Student: The target is an esterase from Clostridia: MNSKIYEGASSIIEAQWENHKVIIYLPPSWNKKGSRVYPAVLVQDGDQALKAVTPVLSELEELWSKEKGREFVLVMICPLDRLSEYTPWSAHAMSSRFPDFKGGGNEYLASLETKLLPWLSNNYKVDQENVSLLGYSLGGLISVYALTIQNCWRHVAGICSSFWYDGWMSWIESKNISKDLISLCVHYGTGEGKGKSGPMERAAEYAEKTGELLSQRLPGKVTVTKDDGGHHSFAGQRYRNGLLWLNEQLGIS

The starting nanobody, numbered sequentially along its chain, is: QVQLQESGGGLVQAGGSLRLSCAASGSISNIVMMGWYRQAPGKQRELLASILSGGSTSYADSVKDRFTISRDNAKNTVYLQINSLKPEDTAVYYCNSFVIYRPGNTRDYWGQGTQVTVSS

A model of the two together, with the target as the first chain:
Amino acid sequence: MNSKIYEGASSIIEAQWENHKVIIYLPPSWNKKGSRVYPAVLVQDGDQALKAVTPVLSELEELWSKEKGREFVLVMICPLDRLSEYTPWSAHAMSSRFPDFKGGGNEYLASLETKLLPWLSNNYKVDQENVSLLGYSLGGLISVYALTIQNCWRHVAGICSSFWYDGWMSWIESKNISKDLISLCVHYGTGEGKGKSGPMERAAEYAEKTGELLSQRLPGKVTVTKDDGGHHSFAGQRYRNGLLWLNEQLGIS
Amino acid sequence: QVQLQESGGGLVQAGGSLRLSCAASGSISNIVMMGWYRQAPGKQRELLASILSGGSTSYADSVKDRFTISRDNAKNTVYLQINSLKPEDTAVYYCNSFVIYRPGNTRDYWGQGTQVTVSS
Repeated sequence: MNSKIYEGASSIIEAQWENHKVIIYLPPSWNKKGSRVYPAVLVQDGDQALKAVTPVLSELEELWSKEKGREFVLVMICPLDRLSEYTPWSAHAMSSRFPDFKGGGNEYLASLETKLLPWLSNNYKVDQENVSLLGYSLGGLISVYALTIQNCWRHVAGICSSFWYDGWMSWIESKNISKDLISLCVHYGTGEGKGKSGPMERAAEYAEKTGELLSQRLPGKVTVTKDDGGHHSFAGQRYRNGLLWLNEQLGIS
Repeated sequence: QVQLQESGGGLVQAGGSLRLSCAASGSISNIVMMGWYRQAPGKQRELLASILSGGSTSYADSVKDRFTISRDNAKNTVYLQINSLKPEDTAVYYCNSFVIYRPGNTRDYWGQGTQVTVSS
């Protein structure tokens, strides 16, 4: 059953979708008995994102009270097997401290589209035709990868996405991106990769190249931003900026 | 205010196990998540495991098969069982509680940390 994390003008609840823990934010106008449906933002790494996302919700609620942007349901999805669900194909581990990547991303994304979206529509008044993705690191990688195999995502924000992943550059260079996508944000830190070995050392370079490529292929739809930080720098501010950007995009359409 | 007291650290041989405890006291009714972090010298603090007030647990990829978080609500205590310890697990282990009073008013409370040292 669901449990309340917060209840006031809006609410935050802990719920279970199949075997995944999900943390669901319901905006101030949300009413179980009402007829209104809402856009949704799915946030990868939900348990890790909760602390960074929660303060931003107050800022969003203030903007919505001034009719800036659009209320949405926010769903923070906790992975079951992150190194499998957030990777498009198998690859060798980052280091001896980690398991190999299992590449279960296609199955994960299919379950979001065919099972999670109807579940959100049925239980939380989500408009399953108006769902966006937000992800950080591997969560960003899988969120942008989704655009190469699915057509159901409206807006995507990838933050410090793991575009160093083995085979990514070849994949994205050769694949068409969903024409149903309205907007994409790619954010990275120019210091990402410093002090790392192997492909991760070039993380900022791969993010820059991915952003340039996608901007050329999707004119007018891609925002590329950067800061001076490394992979973990400014995480709170990066999540804030991603959510505020999504709020603007949802308010336009 | 929330006070967190860690215990259970120490010196252990590689392959061994420890159980860390974190007792919470004070104004604990609004704690929504408790977690364990660690920080080795020269490294960034990393989240290892968390438990939500509803009981759901989550683990970092690097420790998923070796670490277990659990809770005793009667004692307001969260445990971290750490098994198959390796020298690279040597660090100060910190307990954290995350409190939401409302979206614009959240708090992190930290314990003082307990040292875990794994000898080869």

Tutor: All structures and binding effects here come from a prediction model, not from laboratory measurement.

Student: The first step mutates the binder's CDR2: Leu52 to Lys, Ser53 to Asp and Ser56 to Arg. What happens?

Tutor: Predicted affinity falls sharply, and no reliable pose emerges. In the parent, Leu52 rests against the target's Glu14 and Ile23, while Ser56 hydrogen-bonds to Glu14 and touches Lys21. Lysine may suit Ile23 poorly, and arginine may repel Lys21.

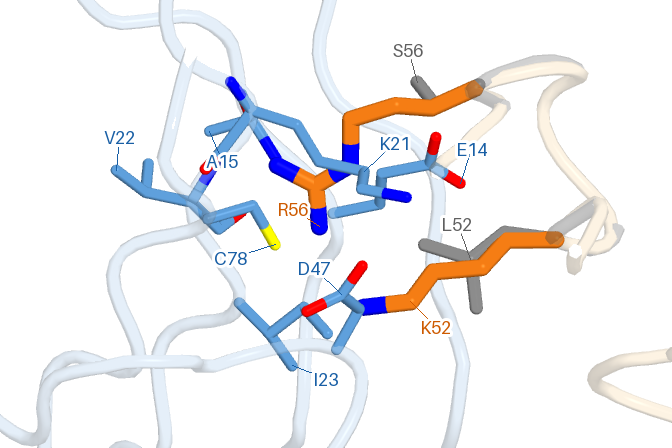
Leu52 to Lys and Ser56 to Arg on the parent's pose near Glu14, Lys21 and Ile23, with old side chains gray, new ones orange and target residues blue. Throughout, dashed lines are the polar contacts of just the one model drawn; some don't hold up in repeat predictions, and the text doesn't count them.

Student: What about Val32 to Phe in CDR1, with Phe98 to Asp and Ile100 to Phe in CDR3?

Tutor: This is expected to be a much weaker binder, with its placement uncertain. Aspartate removes a ring lying against the target's Leu50 and Lys51. The new phenylalanines may crowd the target's Ile5, Tyr6 and Thr54.

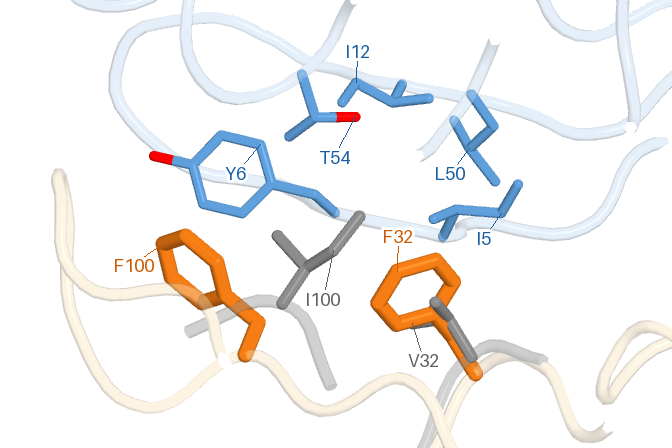
Ile100 to Phe and Val32 to Phe on the parent's pose, near Ile5, Tyr6 and Thr54.

Student: And Leu52 to Met, Ser56 to Leu and Pro103 to Gly?

Tutor: That comes out ahead in the prediction and becomes the parent. Met52 keeps the target's Glu14 and Ile23 and adds Lys21. Leu56 gives up a side-chain hydrogen bond to Glu14, keeps the backbone one, and packs against Glu14, Ala15 and Lys21. Better nonpolar coverage may outweigh losing proline's packing on Tyr6, Leu57 and Ser58, though no mutation can be credited alone.

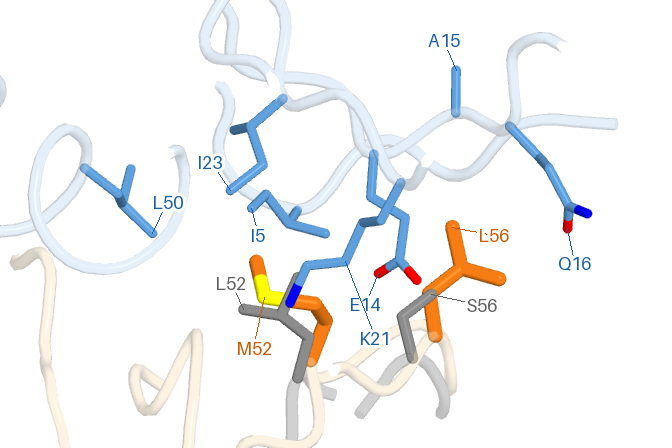
Leu52 to Met and Ser56 to Leu beside Glu14, Ala15, Lys21 and Ile23.

Student: How do Ser58 to Ile, Phe98 to Thr and Tyr101 to Arg fare?

Tutor: They are predicted to be very harmful, leaving no dependable pose. Isoleucine cannot make the binder Ser58's hydrogen bonds to the target's Lys21 and Asp47, and threonine offers Leu50 and Lys51 less surface than phenylalanine.

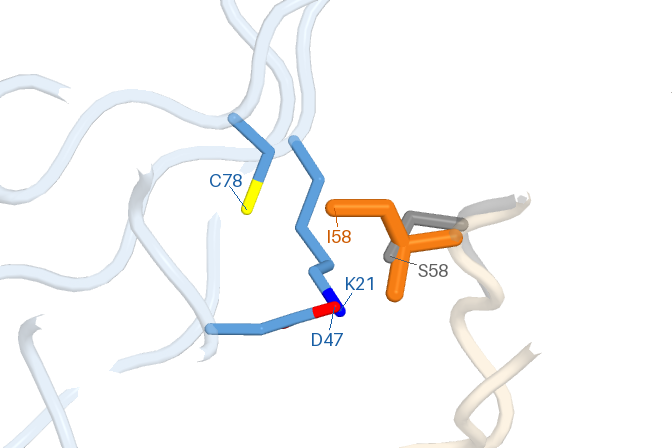
Ser58 to Ile on the parent's pose, near Lys21 and Asp47.

Student: Suppose we take Met33 to Glu, Leu56 to Ser and Tyr101 to Arg?

Tutor: Predicted binding drops steeply, and the binding mode is unresolved. Met33 lies against the target's Asp47, Leu50 and Lys51, so glutamate could meet a like charge at Asp47. Serine also gives up leucine's bulk.

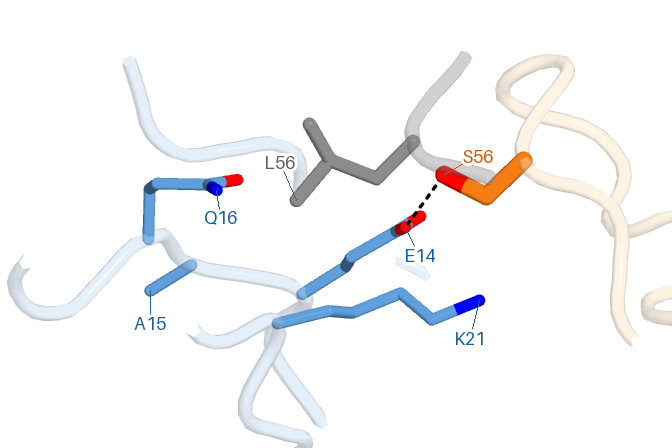
Leu56 to Ser beside Glu14, Ala15 and Lys21.

Student: What of Ser53 to Leu, Gly54 to Ser and Gly103 to Ala?

Tutor: The variant comes out far behind in the prediction. Leu53 finds no stable contact, Ser54 still bonds to the target's Glu14, and Ala103 gains packing and a backbone hydrogen bond with Tyr6. The binder's Met33 loses the target's Leu50, and its Ser50 loses Lys21, but the contacts don't fully explain the drop.

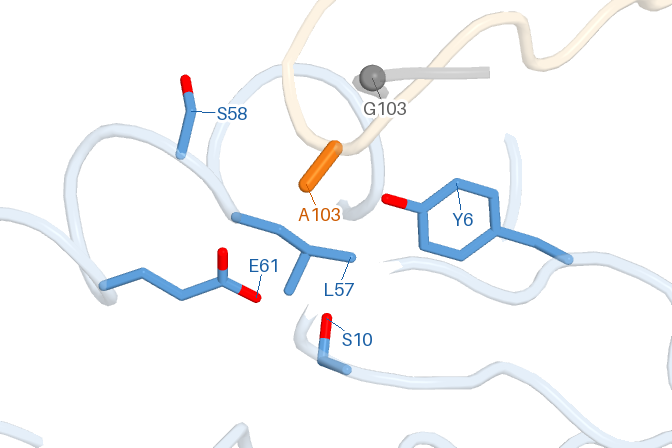
Gly103 to Ala near Tyr6, Leu57 and Ser58, with the parent laid onto the new pose.

Student: And Gly104 to Leu alone?

Tutor: It is predicted to boost binding, so it joins the parent. The backbone hydrogen bond to the target's Tyr6 remains, and Gly103 adds another. Leucine now packs against Tyr6, Leu57 and Ser58, the patch Pro103 once covered. Burying that largely nonpolar surface probably explains the gain.

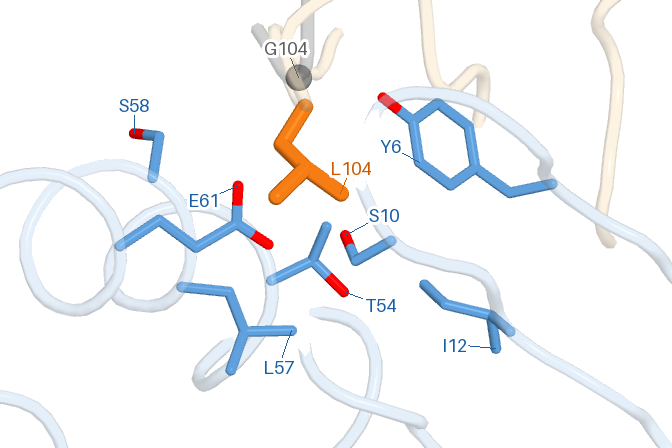
Gly104 to Leu beside Tyr6, Leu57 and Ser58.

Student: What comes of Gly55 to Tyr, Phe98 to Tyr and Arg102 to Glu?

Tutor: Predicted affinity plunges, with no convincing pose. Gly55 bonds to the target's Glu14 through its backbone, and a bulky residue may distort that turn. Tyr98 could push a hydroxyl toward Leu50. Arg102 only grazed Tyr6.

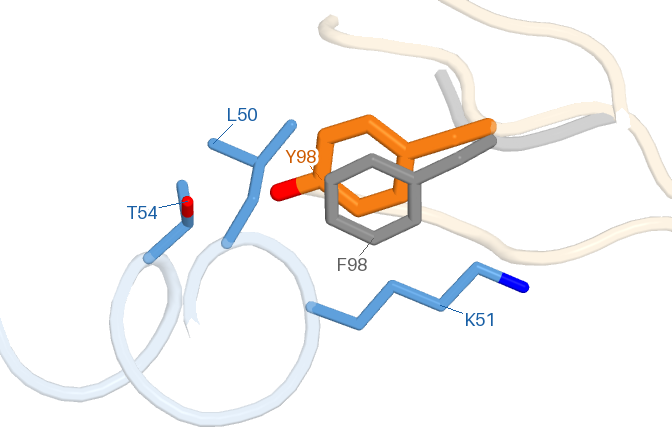
Phe98 to Tyr on the parent's pose, near Leu50, Lys51 and Thr54.

Student: Consider Ser50 to Lys, Leu56 to Phe and Ser58 to Gly.

Tutor: Together they are predicted to diminish binding greatly. Lys50 forms a salt bridge with the target's Asp47, but both serines' hydrogen bonds to Lys21 vanish. Phe56 shifts toward Asp47 and Cys78, leaving Glu14, Ala15 and Gln16. The salt bridge apparently cannot repay those losses.

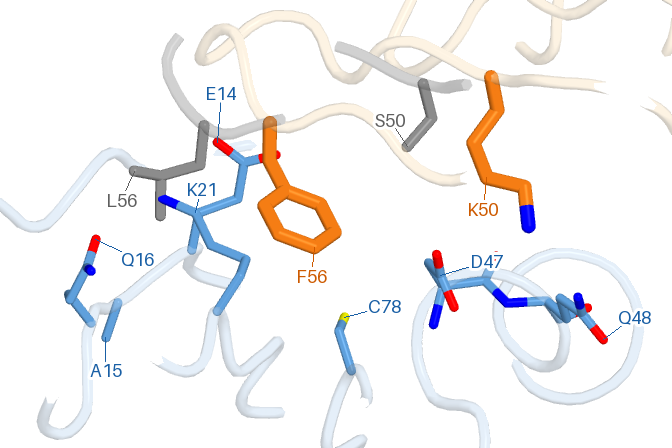
Leu56 to Phe and Ser50 to Lys near Glu14, Lys21, Asp47 and Cys78.

Student: How about Ser53 to Pro, Phe98 to Asp and Thr106 to Glu?

Tutor: Expect a far weaker binder, which the model cannot place reliably. Charges replace side chains that packed against the target's Leu50, Lys51 and Thr54, and proline may strain CDR2.

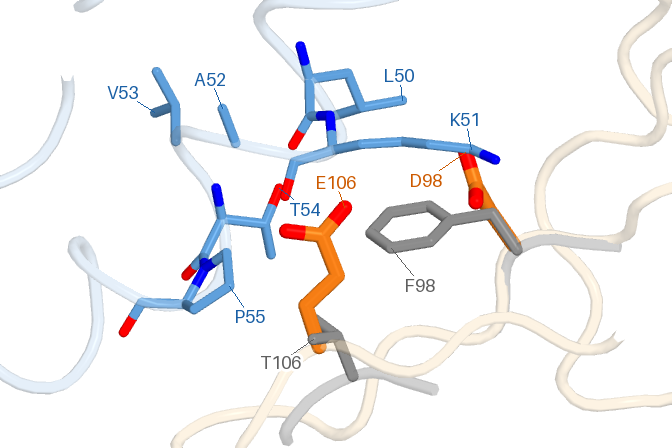
Phe98 to Asp and Thr106 to Glu on the parent's pose, near Leu50, Lys51 and Thr54.

Student: And Met33 to Phe, Gly55 to Phe and Leu104 to Ala?

Tutor: These land far behind in the prediction, without a trustworthy pose. Alanine is probably too short to cover the target's Tyr6 and Leu57, while rigid rings may fit poorly beside Asp47 and Glu14.

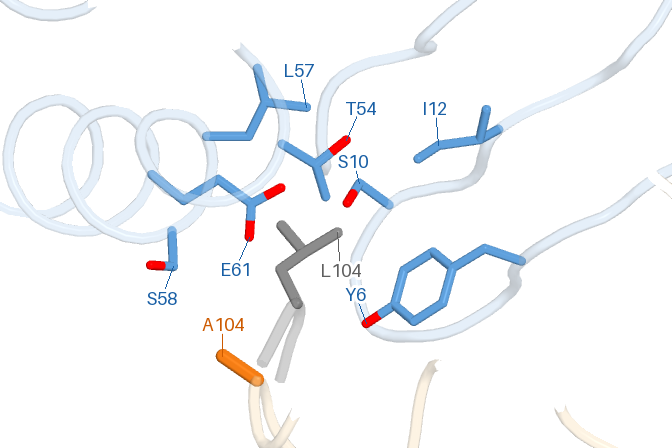
Leu104 to Ala on the parent's pose, near Tyr6, Leu57 and Ser58.

Student: What do Ser50 to Lys, Phe98 to Met and Leu104 to Asp do?

Tutor: They are predicted to be highly harmful, and the pose is uncertain. Aspartate would put a charge against the target's Tyr6 and Leu57, lysine may repel Lys21, and methionine lacks the ring that covered Leu50.

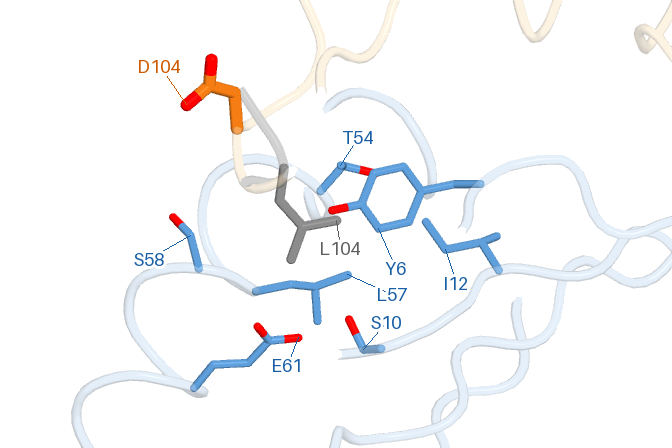
Leu104 to Asp on the parent's pose, near Tyr6, Leu57 and Ser58.

Student: Take Val32 to Ile, Ser53 to Ile and Leu56 to Ser.

Tutor: Predicted affinity falls a long way. Ile32 still touches the target's Ile5, and Ile53 makes no lasting contact. Ser56 hydrogen-bonds to Glu14 and Lys21 but loses leucine's packing, while the binder's Met33 and Leu47 leave the target's Asp47. Polar bonds seem a poor substitute here.

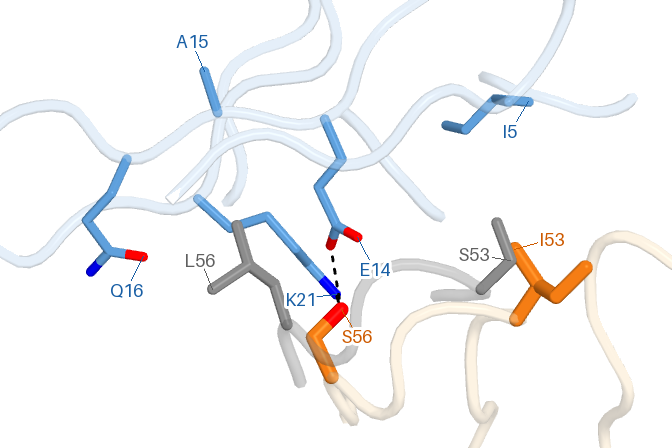
Leu56 to Ser and Ser53 to Ile near Ile5, Glu14 and Lys21.

Student: What if Met52 to Leu, Leu56 to Ser and Leu104 to Gly are combined?

Tutor: That is predicted to diminish binding markedly. All three restore starting residues. Leu52 loses the target's Lys21, Ser56 leaves Ala15 and Gln16, and Gly104 only brushes Tyr6 and Ser58. Only Gly103 now differs from the start, and it evidently cannot sustain the gains alone.

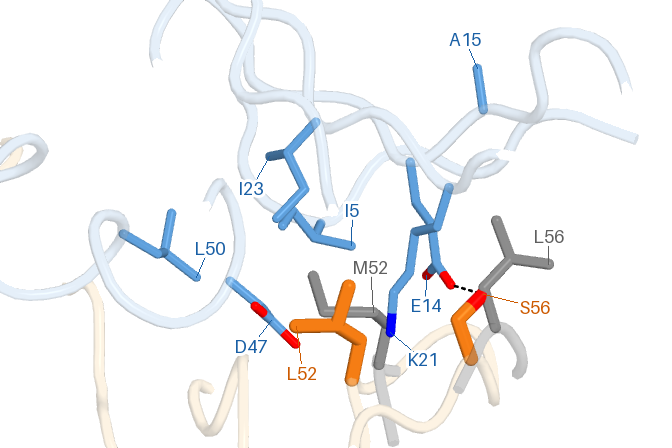
Leu56 to Ser and Met52 to Leu near Glu14, Ala15, Lys21 and Ile23.

Student: And Met52 to Arg, Ser53 to Lys and Tyr101 to Met?

Tutor: The predicted result is a much weaker binder. Arg52 makes salt bridges with the target's Glu14 and Asp47 but loses Lys21, and the binder's Met33 loses Asp47 and Leu50. Lys53 and Met101 hardly engage. Burying arginine near Ile23 may cost more than its salt bridges return.

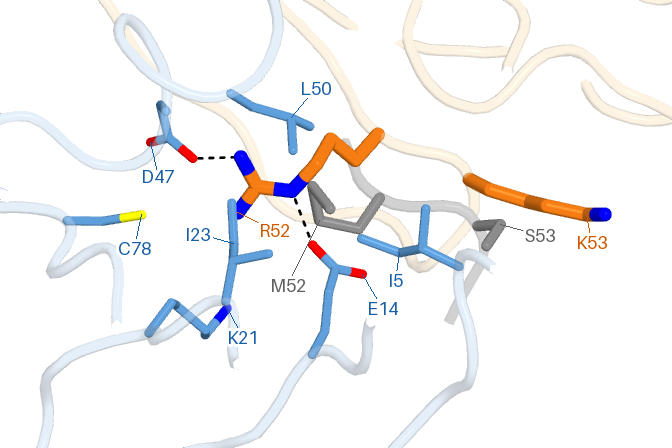
Met52 to Arg and Ser53 to Lys near Glu14, Lys21, Ile23 and Asp47.

Student: Which design is best overall?

Tutor: The one carrying Met52, Leu56, Gly103 and Leu104, far ahead of the start in the prediction and with a confidently modelled interface: QVQLQESGGGLVQAGGSLRLSCAASGSISNIVMMGWYRQAPGKQRELLASIMSGGLTSYADSVKDRFTISRDNAKNTVYLQINSLKPEDTAVYYCNSFVIYRGLNTRDYWGQGTQVTVSS

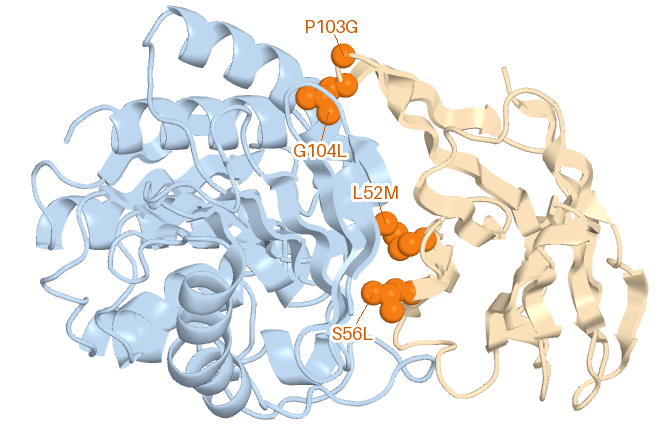
The final complex, with the target pale blue, the binder pale orange and the changed side chains as orange spheres.

Student: So what does this target want?

Tutor: The predictions favor nonpolar packing supported by hydrogen bonds. The clearest case is the binder's Leu104, against the target's Tyr6, Leu57 and Ser58. In CDR2, they favor Met52 and Leu56 over the target's strands around Glu14 and Lys21, glycines at 54 and 55 bonding to Glu14, and serines at 50 and 58 bridging Lys21 and Asp47.

The binder's Met33 and Phe98 cover the target's Leu50 and Lys51, with Tyr37, Asn96 and Asp108 giving that lysine polar partners. Val32 and Ile100 supply aliphatic contacts with the target's Ile5 and Tyr6.

The predictions disfavor charges at packing positions, bulk in the glycine turn, and shrinking either new leucine. Those warnings come mostly from combined mutations, so each is tentative for any single position.